The target is a death domain-containing protein from Amphimedon queenslandica.

Target sequence: MATPFVKESKRHQPLKIFDLDKILTLLKRHRFSSHRYYDLGLDLGLHSHTLHDIENKYYGDADRCLRECLIAWLLQRDSVMRGGPTYDALIQALRKMGANAVADGIEEDSKE

Starting nanobody, numbered sequentially along the chain: EVQLVESGGGLVQAGGSLRLSCVASGITDGITHMAWYRQPPGNERDWVATIIDDRTFYADSVKGRFTVSRDNAKNTLYLQMNSLEPEDTATYYCWDLLRGIWGQGTLVTVSS

The two are predicted to dock like this:
Amino acid sequence: MATPFVKESKRHQPLKIFDLDKILTLLKRHRFSSHRYYDLGLDLGLHSHTLHDIENKYYGDADRCLRECLIAWLLQRDSVMRGGPTYDALIQALRKMGANAVADGIEEDSKE
Amino acid sequence: EVQLVESGGGLVQAGGSLRLSCVASGITDGITHMAWYRQPPGNERDWVATIIDDRTFYADSVKGRFTVSRDNAKNTLYLQMNSLEPEDTATYYCWDLLRGIWGQGTLVTVSS
Repeated sequence: MATPFVKESKRHQPLKIFDLDKILTLLKRHRFSSHRYYDLGLDLGLHSHTLHDIENKYYGDADRCLRECLIAWLLQRDSVMRGGPTYDALIQALRKMGANAVADGIEEDSKE
Repeated sequence: EVQLVESGGGLVQAGGSLRLSCVASGITDGITHMAWYRQPPGNERDWVATIIDDRTFYADSVKGRFTVSRDNAKNTLYLQMNSLEPEDTATYYCWDLLRGIWGQGTLVTVSS
């Protein structure tokens, strides 16, 4: 069997707010640094003013900033995001910011 | 140090109601992003409901029967559960999305 019947389409399935814990677990497993939340948010399609508001509200707490960025993404607060929130979008954003090892790890785990 | 403590679980007949509480201690800036999850015996933890500021989200299986709410003055999250079914039997957990902390759980048993 060349392709598992549990499909790669999971990578393209819409993510919802209830997926937050899984997303955070994957980022932590693959050693994503919470301090890079701003660059990730930009590459996920959040506007800079949204990211600045998050930064100001939770100044000095990178973990909360990351969580709020992901929540804003999952709720599609900045409606210019392409194709909606998916694991594929997350993987592509990570690659764009140069976090290729994290992207590779999440890509492999998302085949499950 | 922040802690979440659930209460209000117990044994109830099918068709009955229960109200769960989750009290947050060690909080100075509120519980604005909260969720309820449940873990049925022998199963994985499933999402039930989320409240983010004034917006609420529900799993399809509980929509119309369960209501999540919050009392900021008491730092308390509530889950009102009506029309309970045996399938609602589980340990119920509260979760703080921004702080990444879980409560210890409260058991709900629904008998037919």

All structures and binding changes reported here are computed predictions, not measurements.

## Candidate 1: Leu98Ala

If Leu98Ala is introduced into CDR3, the predicted verdict for binding is a large impairment relative to the template, meaning the best design so far and here the starting nanobody. Leu98 lies against target Tyr58, Arg67 and Glu68, where a leucine can cover both an aromatic ring and the nonpolar stems of charged side chains. With alanine, no reliable binding mode emerges, probably because a methyl group leaves that space unfilled. Leu98 is retained.

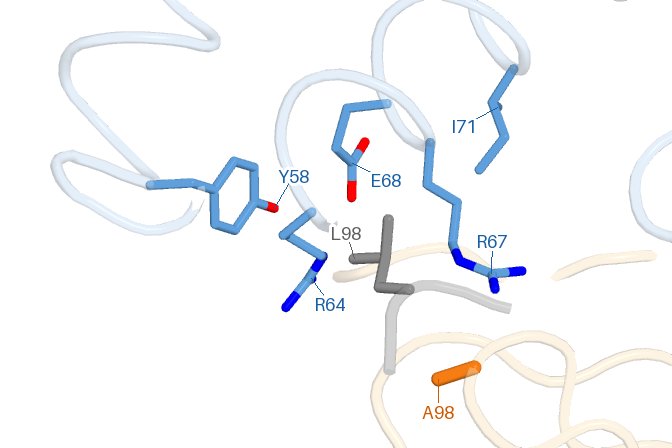
Leu98Ala near target Tyr58, Arg67 and Glu68, with the old side chain in gray, the new one in orange and target residues in blue. In every panel, a dashed line is a polar contact in that particular model; only those that persist from model to model count as bonds in the text.

## Candidate 2: Gly100Lys

Swap in Gly100Lys, also in CDR3, and the nanobody ends up a much weaker predicted binder. Gly100 only grazes target Arg67, and the lysine variant has no dependable placement on the target. A long, positively charged side chain next to an arginine plausibly brings repulsion and crowding. The template is unchanged.

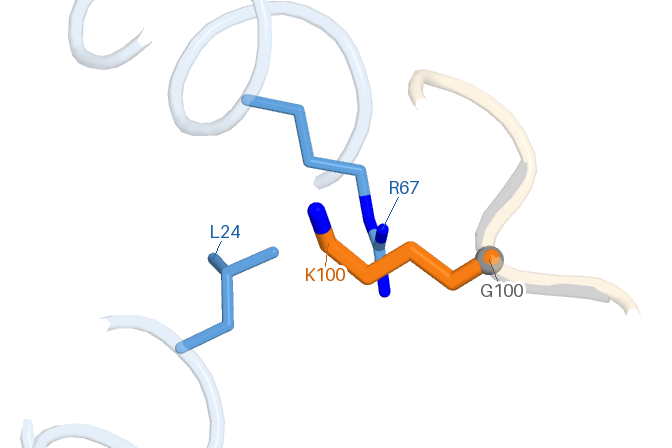
Gly100Lys near target Leu24 and Arg67, with the variant superimposed on the template's pose.

## Candidate 3: Leu97Phe, Leu98Ala and Arg99Tyr

Compared with the template, the CDR3 combination of Leu97Phe, Leu98Ala and Arg99Tyr is computed to be far worse. In the template, Leu97 contacts target Ile17, Leu20 and Ile71, and its backbone hydrogen bonds to target Arg67. Binder Arg99 rests against target Arg64 despite their like charges.

The variant yields no trustworthy complex. Because Leu98Ala alone has the same effect, the result says little about the two aromatic replacements. None of the three is kept.

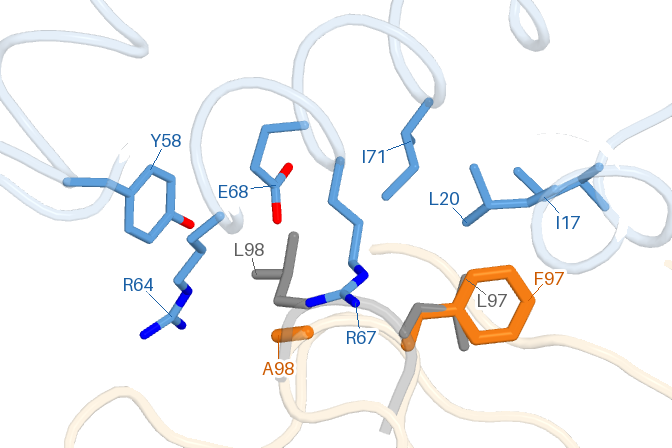
Leu97Phe and Leu98Ala near target Ile17, Leu20, Tyr58, Arg67, Glu68 and Ile71.

## Candidate 4: Thr50Asn

If Thr50Asn is introduced into CDR2, the expected result is a large loss of binding. Thr50 makes only marginal contact with target Ile17, yet the asparagine variant cannot be placed with confidence. The loss of so light a contact does not explain the size of the effect. Asparagine is more polar and lacks threonine's beta branch, so it may suit the nonpolar surroundings or the local strand less well. The replacement is dropped.

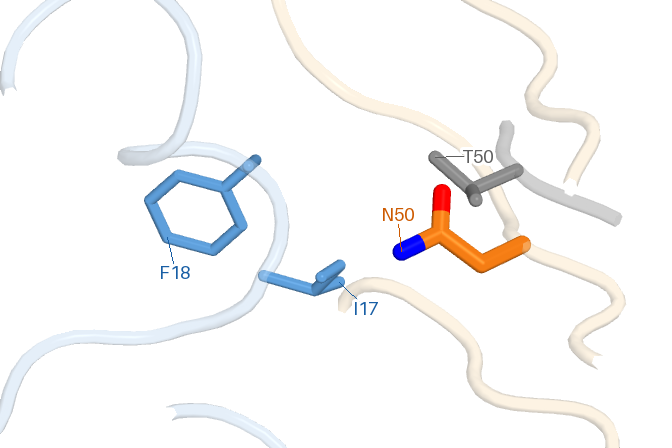
Thr50Asn beside target Ile17 and Phe18.

## Candidate 5: Arg55Phe

Swap in Arg55Phe, in CDR2, and predicted binding ends up much weaker. Arg55 just brushes target Leu75. Although a phenyl ring might seem a natural partner for leucine, the variant has no well-defined binding mode. The contacts offer no clear reason, and the template keeps Arg55.

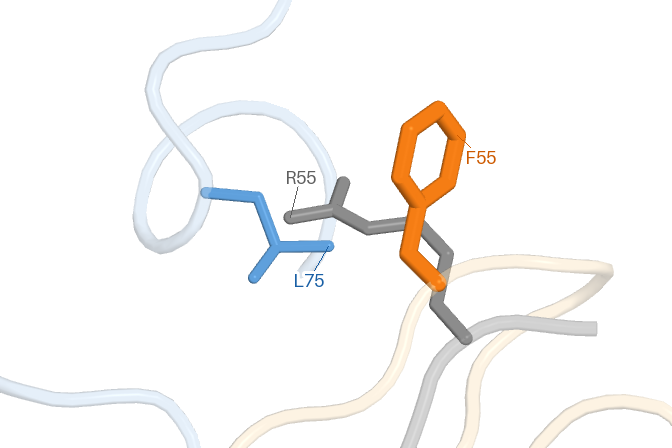
Arg55Phe beside target Leu75.

## Candidate 6: Phe57Asp

Against the template, the CDR2 replacement Phe57Asp is predicted to be far worse. The Phe57 ring covers target Ile17 and Leu75, whereas the aspartate variant finds no convincing position on the target. The likely cause is that a small, charged side chain both removes hydrophobic contact and places a carboxylate where nothing compensates for its loss of water. Phe57 stays.

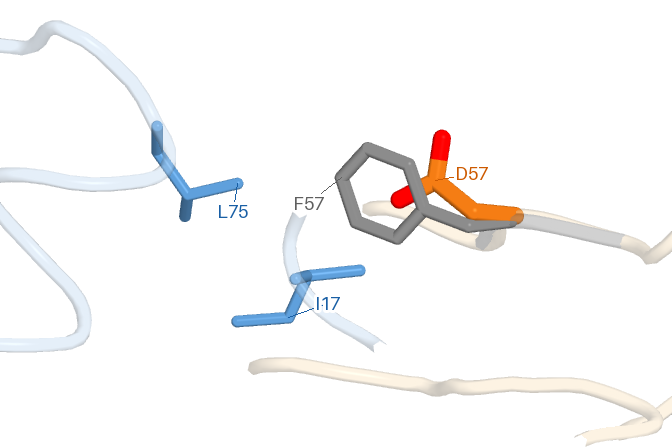
Phe57Asp near target Ile17 and Leu75, with the variant superimposed on the template's pose.

## Candidate 7: Thr50Val, Asp54Glu and Gly100Asp

If Thr50Val and Asp54Glu in CDR2 are introduced together with Gly100Asp in CDR3, the predicted verdict is an improvement. Val50 keeps threonine's branched shape but exchanges the hydroxyl for a methyl group, and it now contacts target Phe18. Asp100 lies along target Arg67 and forms a salt bridge with it, supplying the opposite charge to the lysine of candidate 2. Binder position 54 has no persistent target contact with either side chain.

The surrounding interface also shifts. Framework Tyr37 gains a hydrogen bond to target Asp21, while framework Trp47 gains contact with Asp21 and a hydrogen bond to the backbone of target Phe18. Binder Leu97 loses contact with target Ile17 and Leu20. This comparison cannot apportion the gain among the replacements, and all three pass into the new template.

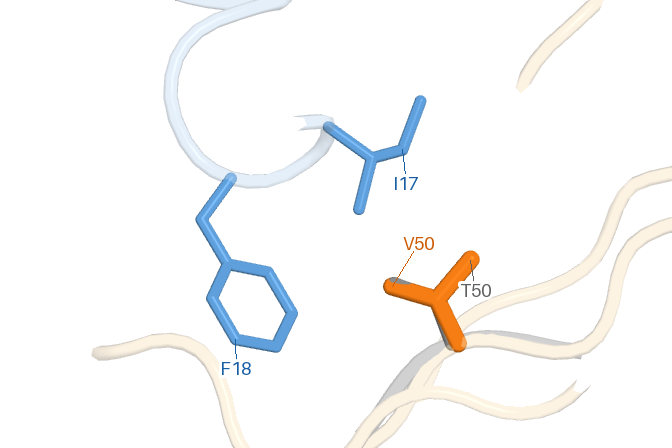
Thr50Val beside target Ile17 and Phe18.

## Candidate 8: Trp95Lys

Swap in Trp95Lys, at the base of CDR3, and the nanobody ends up a stronger predicted binder. In the template, Trp95 leans against target Asp21 without answering its charge. Lys95 forms a salt bridge with that aspartate, which suggests that charge complementarity is worth more here than aromatic bulk. The gain comes despite the loss of the hydrogen bond between the binder's Leu97 backbone and target Arg67. This candidate becomes the template.

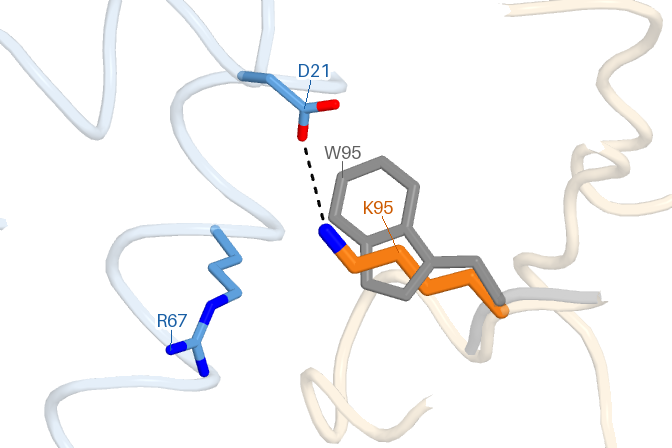
Trp95Lys with target Asp21 and Arg67.

## Candidate 9: Arg55Glu

Relative to the template, Arg55Glu in CDR2 is computed to bind about equally well. It trades a glancing contact with target Leu75 for a salt bridge with target Arg77. A charge pair at the margin of an interface competes with water, which may be why this one brings no net benefit. Since either charge is tolerated and phenylalanine is not, position 55 may prefer a flexible, hydrophilic side chain. The template retains Arg55.

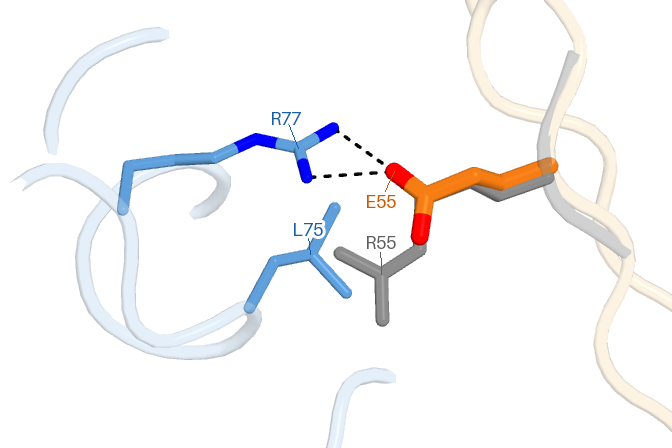
Arg55Glu with target Leu75 and Arg77.

## Candidate 10: Asp100Gly

If Asp100Gly is introduced, restoring the original CDR3 residue, the predicted verdict is a large impairment. The salt bridge and close contact with target Arg67 give way to a faint touch. Binder Trp47 also loses contact with target Leu20 and Asp21, and the return of the hydrogen bond from the binder's Leu97 backbone to Arg67 does not compensate.

This reversion isolates one replacement from candidate 7 and shows that Asp100 matters in the present template. Together with the lysine result, it points to a preference for negative charge beside target Arg67. Asp100 is kept.

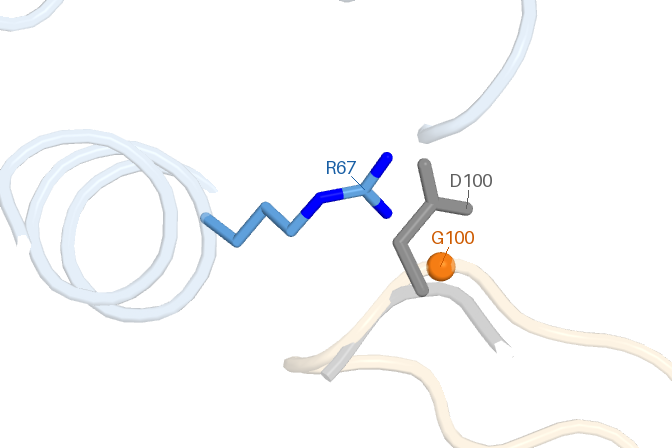
Asp100Gly beside target Arg67.

## Candidate 11: Val50Leu, Arg55Gly and Leu98Asn

Swap in Val50Leu and Arg55Gly in CDR2, along with Leu98Asn in CDR3, and modelled binding ends up far weaker. In the template, Val50 contacts target Ile17 and Phe18, and Arg55 skims target Leu75. Leu98 sits against target Tyr58, Arg67 and Glu68, with a backbone hydrogen bond to Arg67.

No reliable complex is obtained. A polar asparagine at position 98 is a plausible cause, given that position's sensitivity to alanine, but the larger leucine at 50 or the flexible glycine at 55 could also contribute. The template is unchanged.

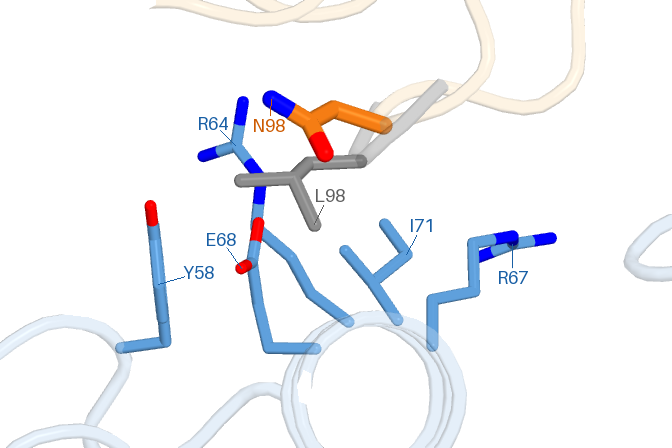
Leu98Asn near target Tyr58, Arg64, Arg67 and Glu68.

## Candidate 12: Arg55Asn, Leu98Trp and Arg99Met

Compared with the template, Arg55Asn in CDR2 combined with Leu98Trp and Arg99Met in CDR3 is predicted to be far worse. The variant has no credible binding mode. Methionine removes the like-charge pairing of binder Arg99 with target Arg64, but any benefit is hidden. Tryptophan may be too large for the space Leu98 occupies among target Tyr58, Arg67 and Glu68, and the effect of losing Arg55's light touch on target Leu75 is unknown. No single replacement can be blamed, and none is carried forward.

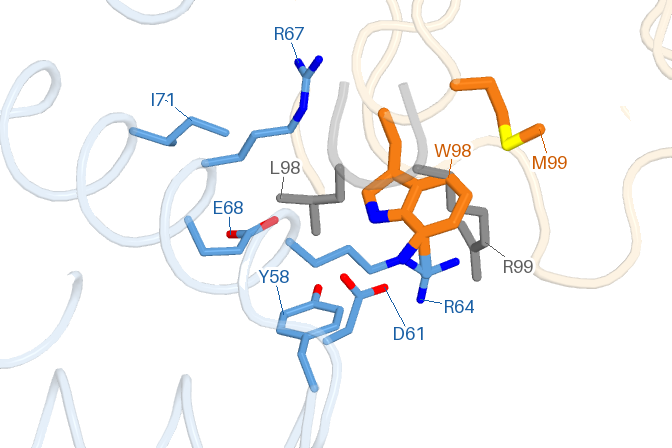
Leu98Trp and Arg99Met near target Tyr58, Asp61, Arg64, Arg67 and Glu68.

## Candidate 13: Ile52Asn

If Ile52Asn is introduced into CDR2, the expected outcome is a large drop in binding. Ile52, which contacts target Ile17 in the starting design, nestles against target Ile71 and Leu75 in the current template. The asparagine variant's placement is uncertain. Asparagine is close to isoleucine in size, so the probable problem is an amide facing aliphatic side chains that offer it no hydrogen bonds. Ile52 is retained.

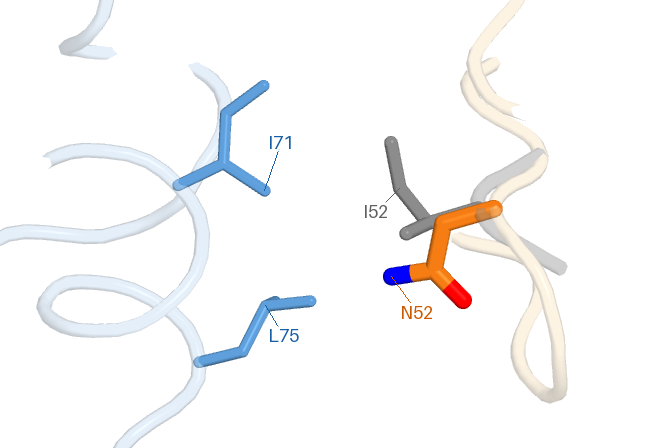
Ile52Asn near target Ile71 and Leu75, with the variant superimposed on the template's pose.

## Candidate 14: Leu97Gly

Swap in Leu97Gly, in CDR3, and the nanobody ends up a much weaker predicted binder. In this template Leu97 has only slight contact with target Arg67 and Ile71, so direct contacts hardly account for the absence of a dependable complex. Glycine may loosen the loop that presents binder Leu98 and Asp100 to the target. Leu97 stays.

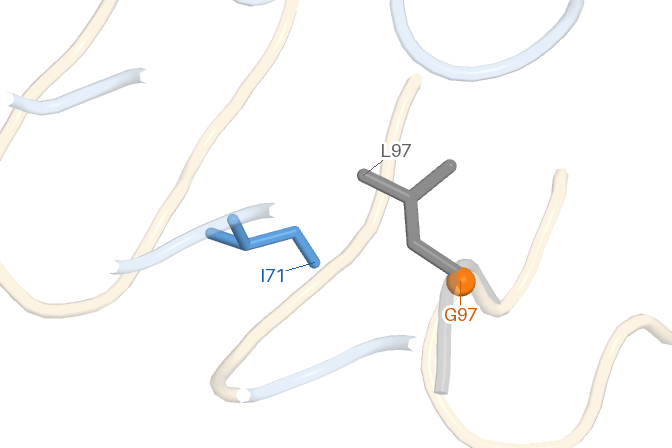
Leu97Gly near target Ile71, with the variant superimposed on the template's pose.

## Candidate 15: Asp53Asn

Against the template, Asp53Asn in CDR2 is computed to be roughly equivalent. Asp53 only just reaches target Arg77, and Asn53 makes no lasting target contact. Removing the charge while preserving the shape has little effect, consistent with candidate 9 in suggesting that pairing with Arg77 adds little. The template keeps Asp53.

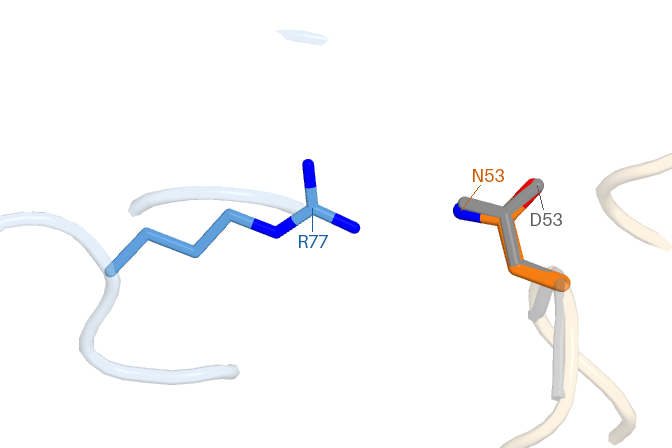
Asp53Asn near target Arg77.

## Candidate 16: Ala59Trp

If Ala59Trp is introduced at the end of CDR2, the predicted verdict is an improvement. Ala59 scarcely reaches target Phe18, whereas the broad indole of Trp59 settles against it. This probably buries more of an aromatic side chain that binder Trp47 and Val50 already contact. Elsewhere, binder His33 loses its hydrogen bond and close contact with target Glu68, but the net change is favorable. This candidate becomes the template.

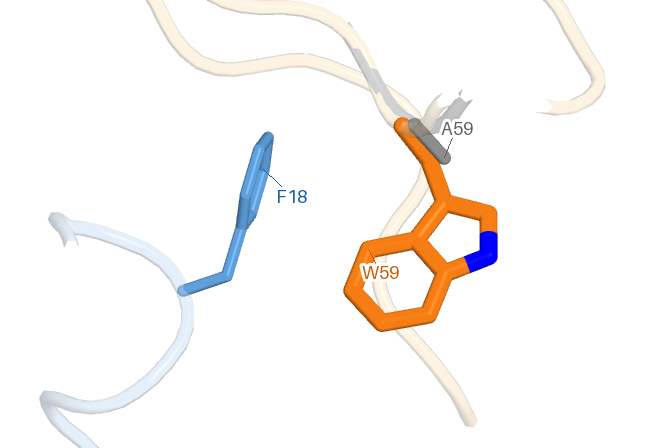
Ala59Trp beside target Phe18.

## Candidate 17: His33Glu

Swap in His33Glu, in CDR1, and predicted binding ends up far weaker. His33 rests on target Ile71, and the glutamate variant cannot be positioned reliably. The replacement removes a ring from a hydrophobic contact and puts a negative charge near target Glu68, either of which could explain the loss. His33 is retained.

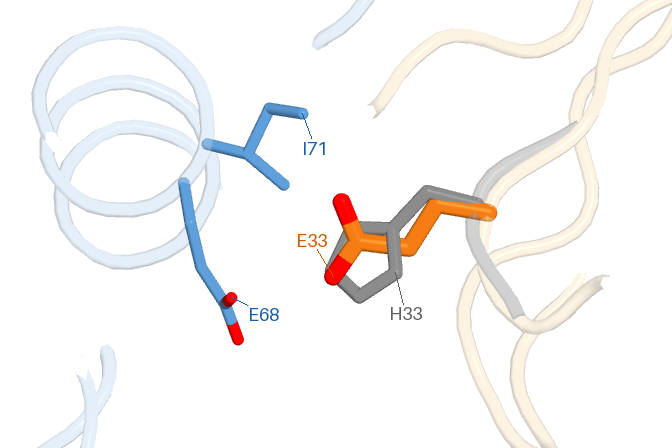
His33Glu near target Glu68 and Ile71, with the variant superimposed on the template's pose.

## Final design

The best design is candidate 16, which carries Thr50Val, Asp54Glu, Ala59Trp, Trp95Lys and Gly100Asp. Its interface is modelled with confidence, and it is predicted to bind far better than the starting nanobody.

Final sequence: EVQLVESGGGLVQAGGSLRLSCVASGITDGITHMAWYRQPPGNERDWVAVIIDERTFYWDSVKGRFTVSRDNAKNTLYLQMNSLEPEDTATYYCKDLLRDIWGQGTLVTVSS

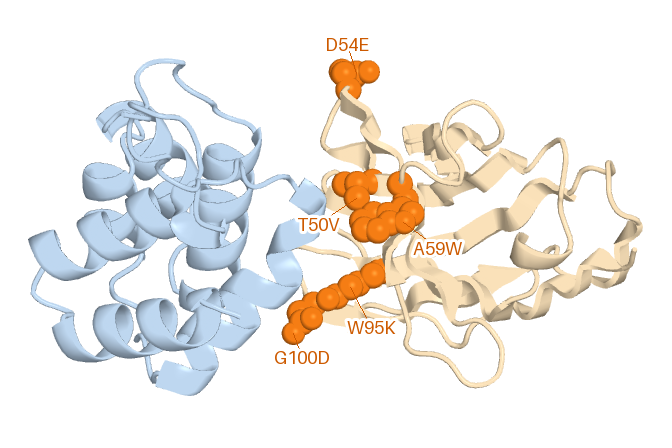
The final complex, with the target in pale blue, the binder in pale orange and side chains that differ from the start as orange spheres.

## What the predictions favor

The predictions favor hydrophobic coverage of the target's helical surface at Ile17, Phe18, Ile71 and Leu75. On the binder, this means aromatic side chains at 47, 57 and 59, branched aliphatic ones at 50 and 52, and histidine rather than glutamate at 33. Binder Leu98 fills the site formed by target Tyr58, Arg67 and Glu68, and every candidate that replaces it is predicted to be far worse.

The favored charge pairs are binder Lys95 with target Asp21 and binder Asp100 with target Arg67. Binder Tyr37 also hydrogen bonds to target Asp21, and binder Asp29 pairs with target Arg64, although neither is tested by replacement. Charge pairing with target Arg77 brings no evident gain.

The predictions argue against small polar or acidic side chains at binder positions 50, 52 and 57, against alanine at 98, and against lysine or glycine at 100. They also disfavor phenylalanine at 55 and glycine at 97, where light contact with the target does not mean that a position is free to vary.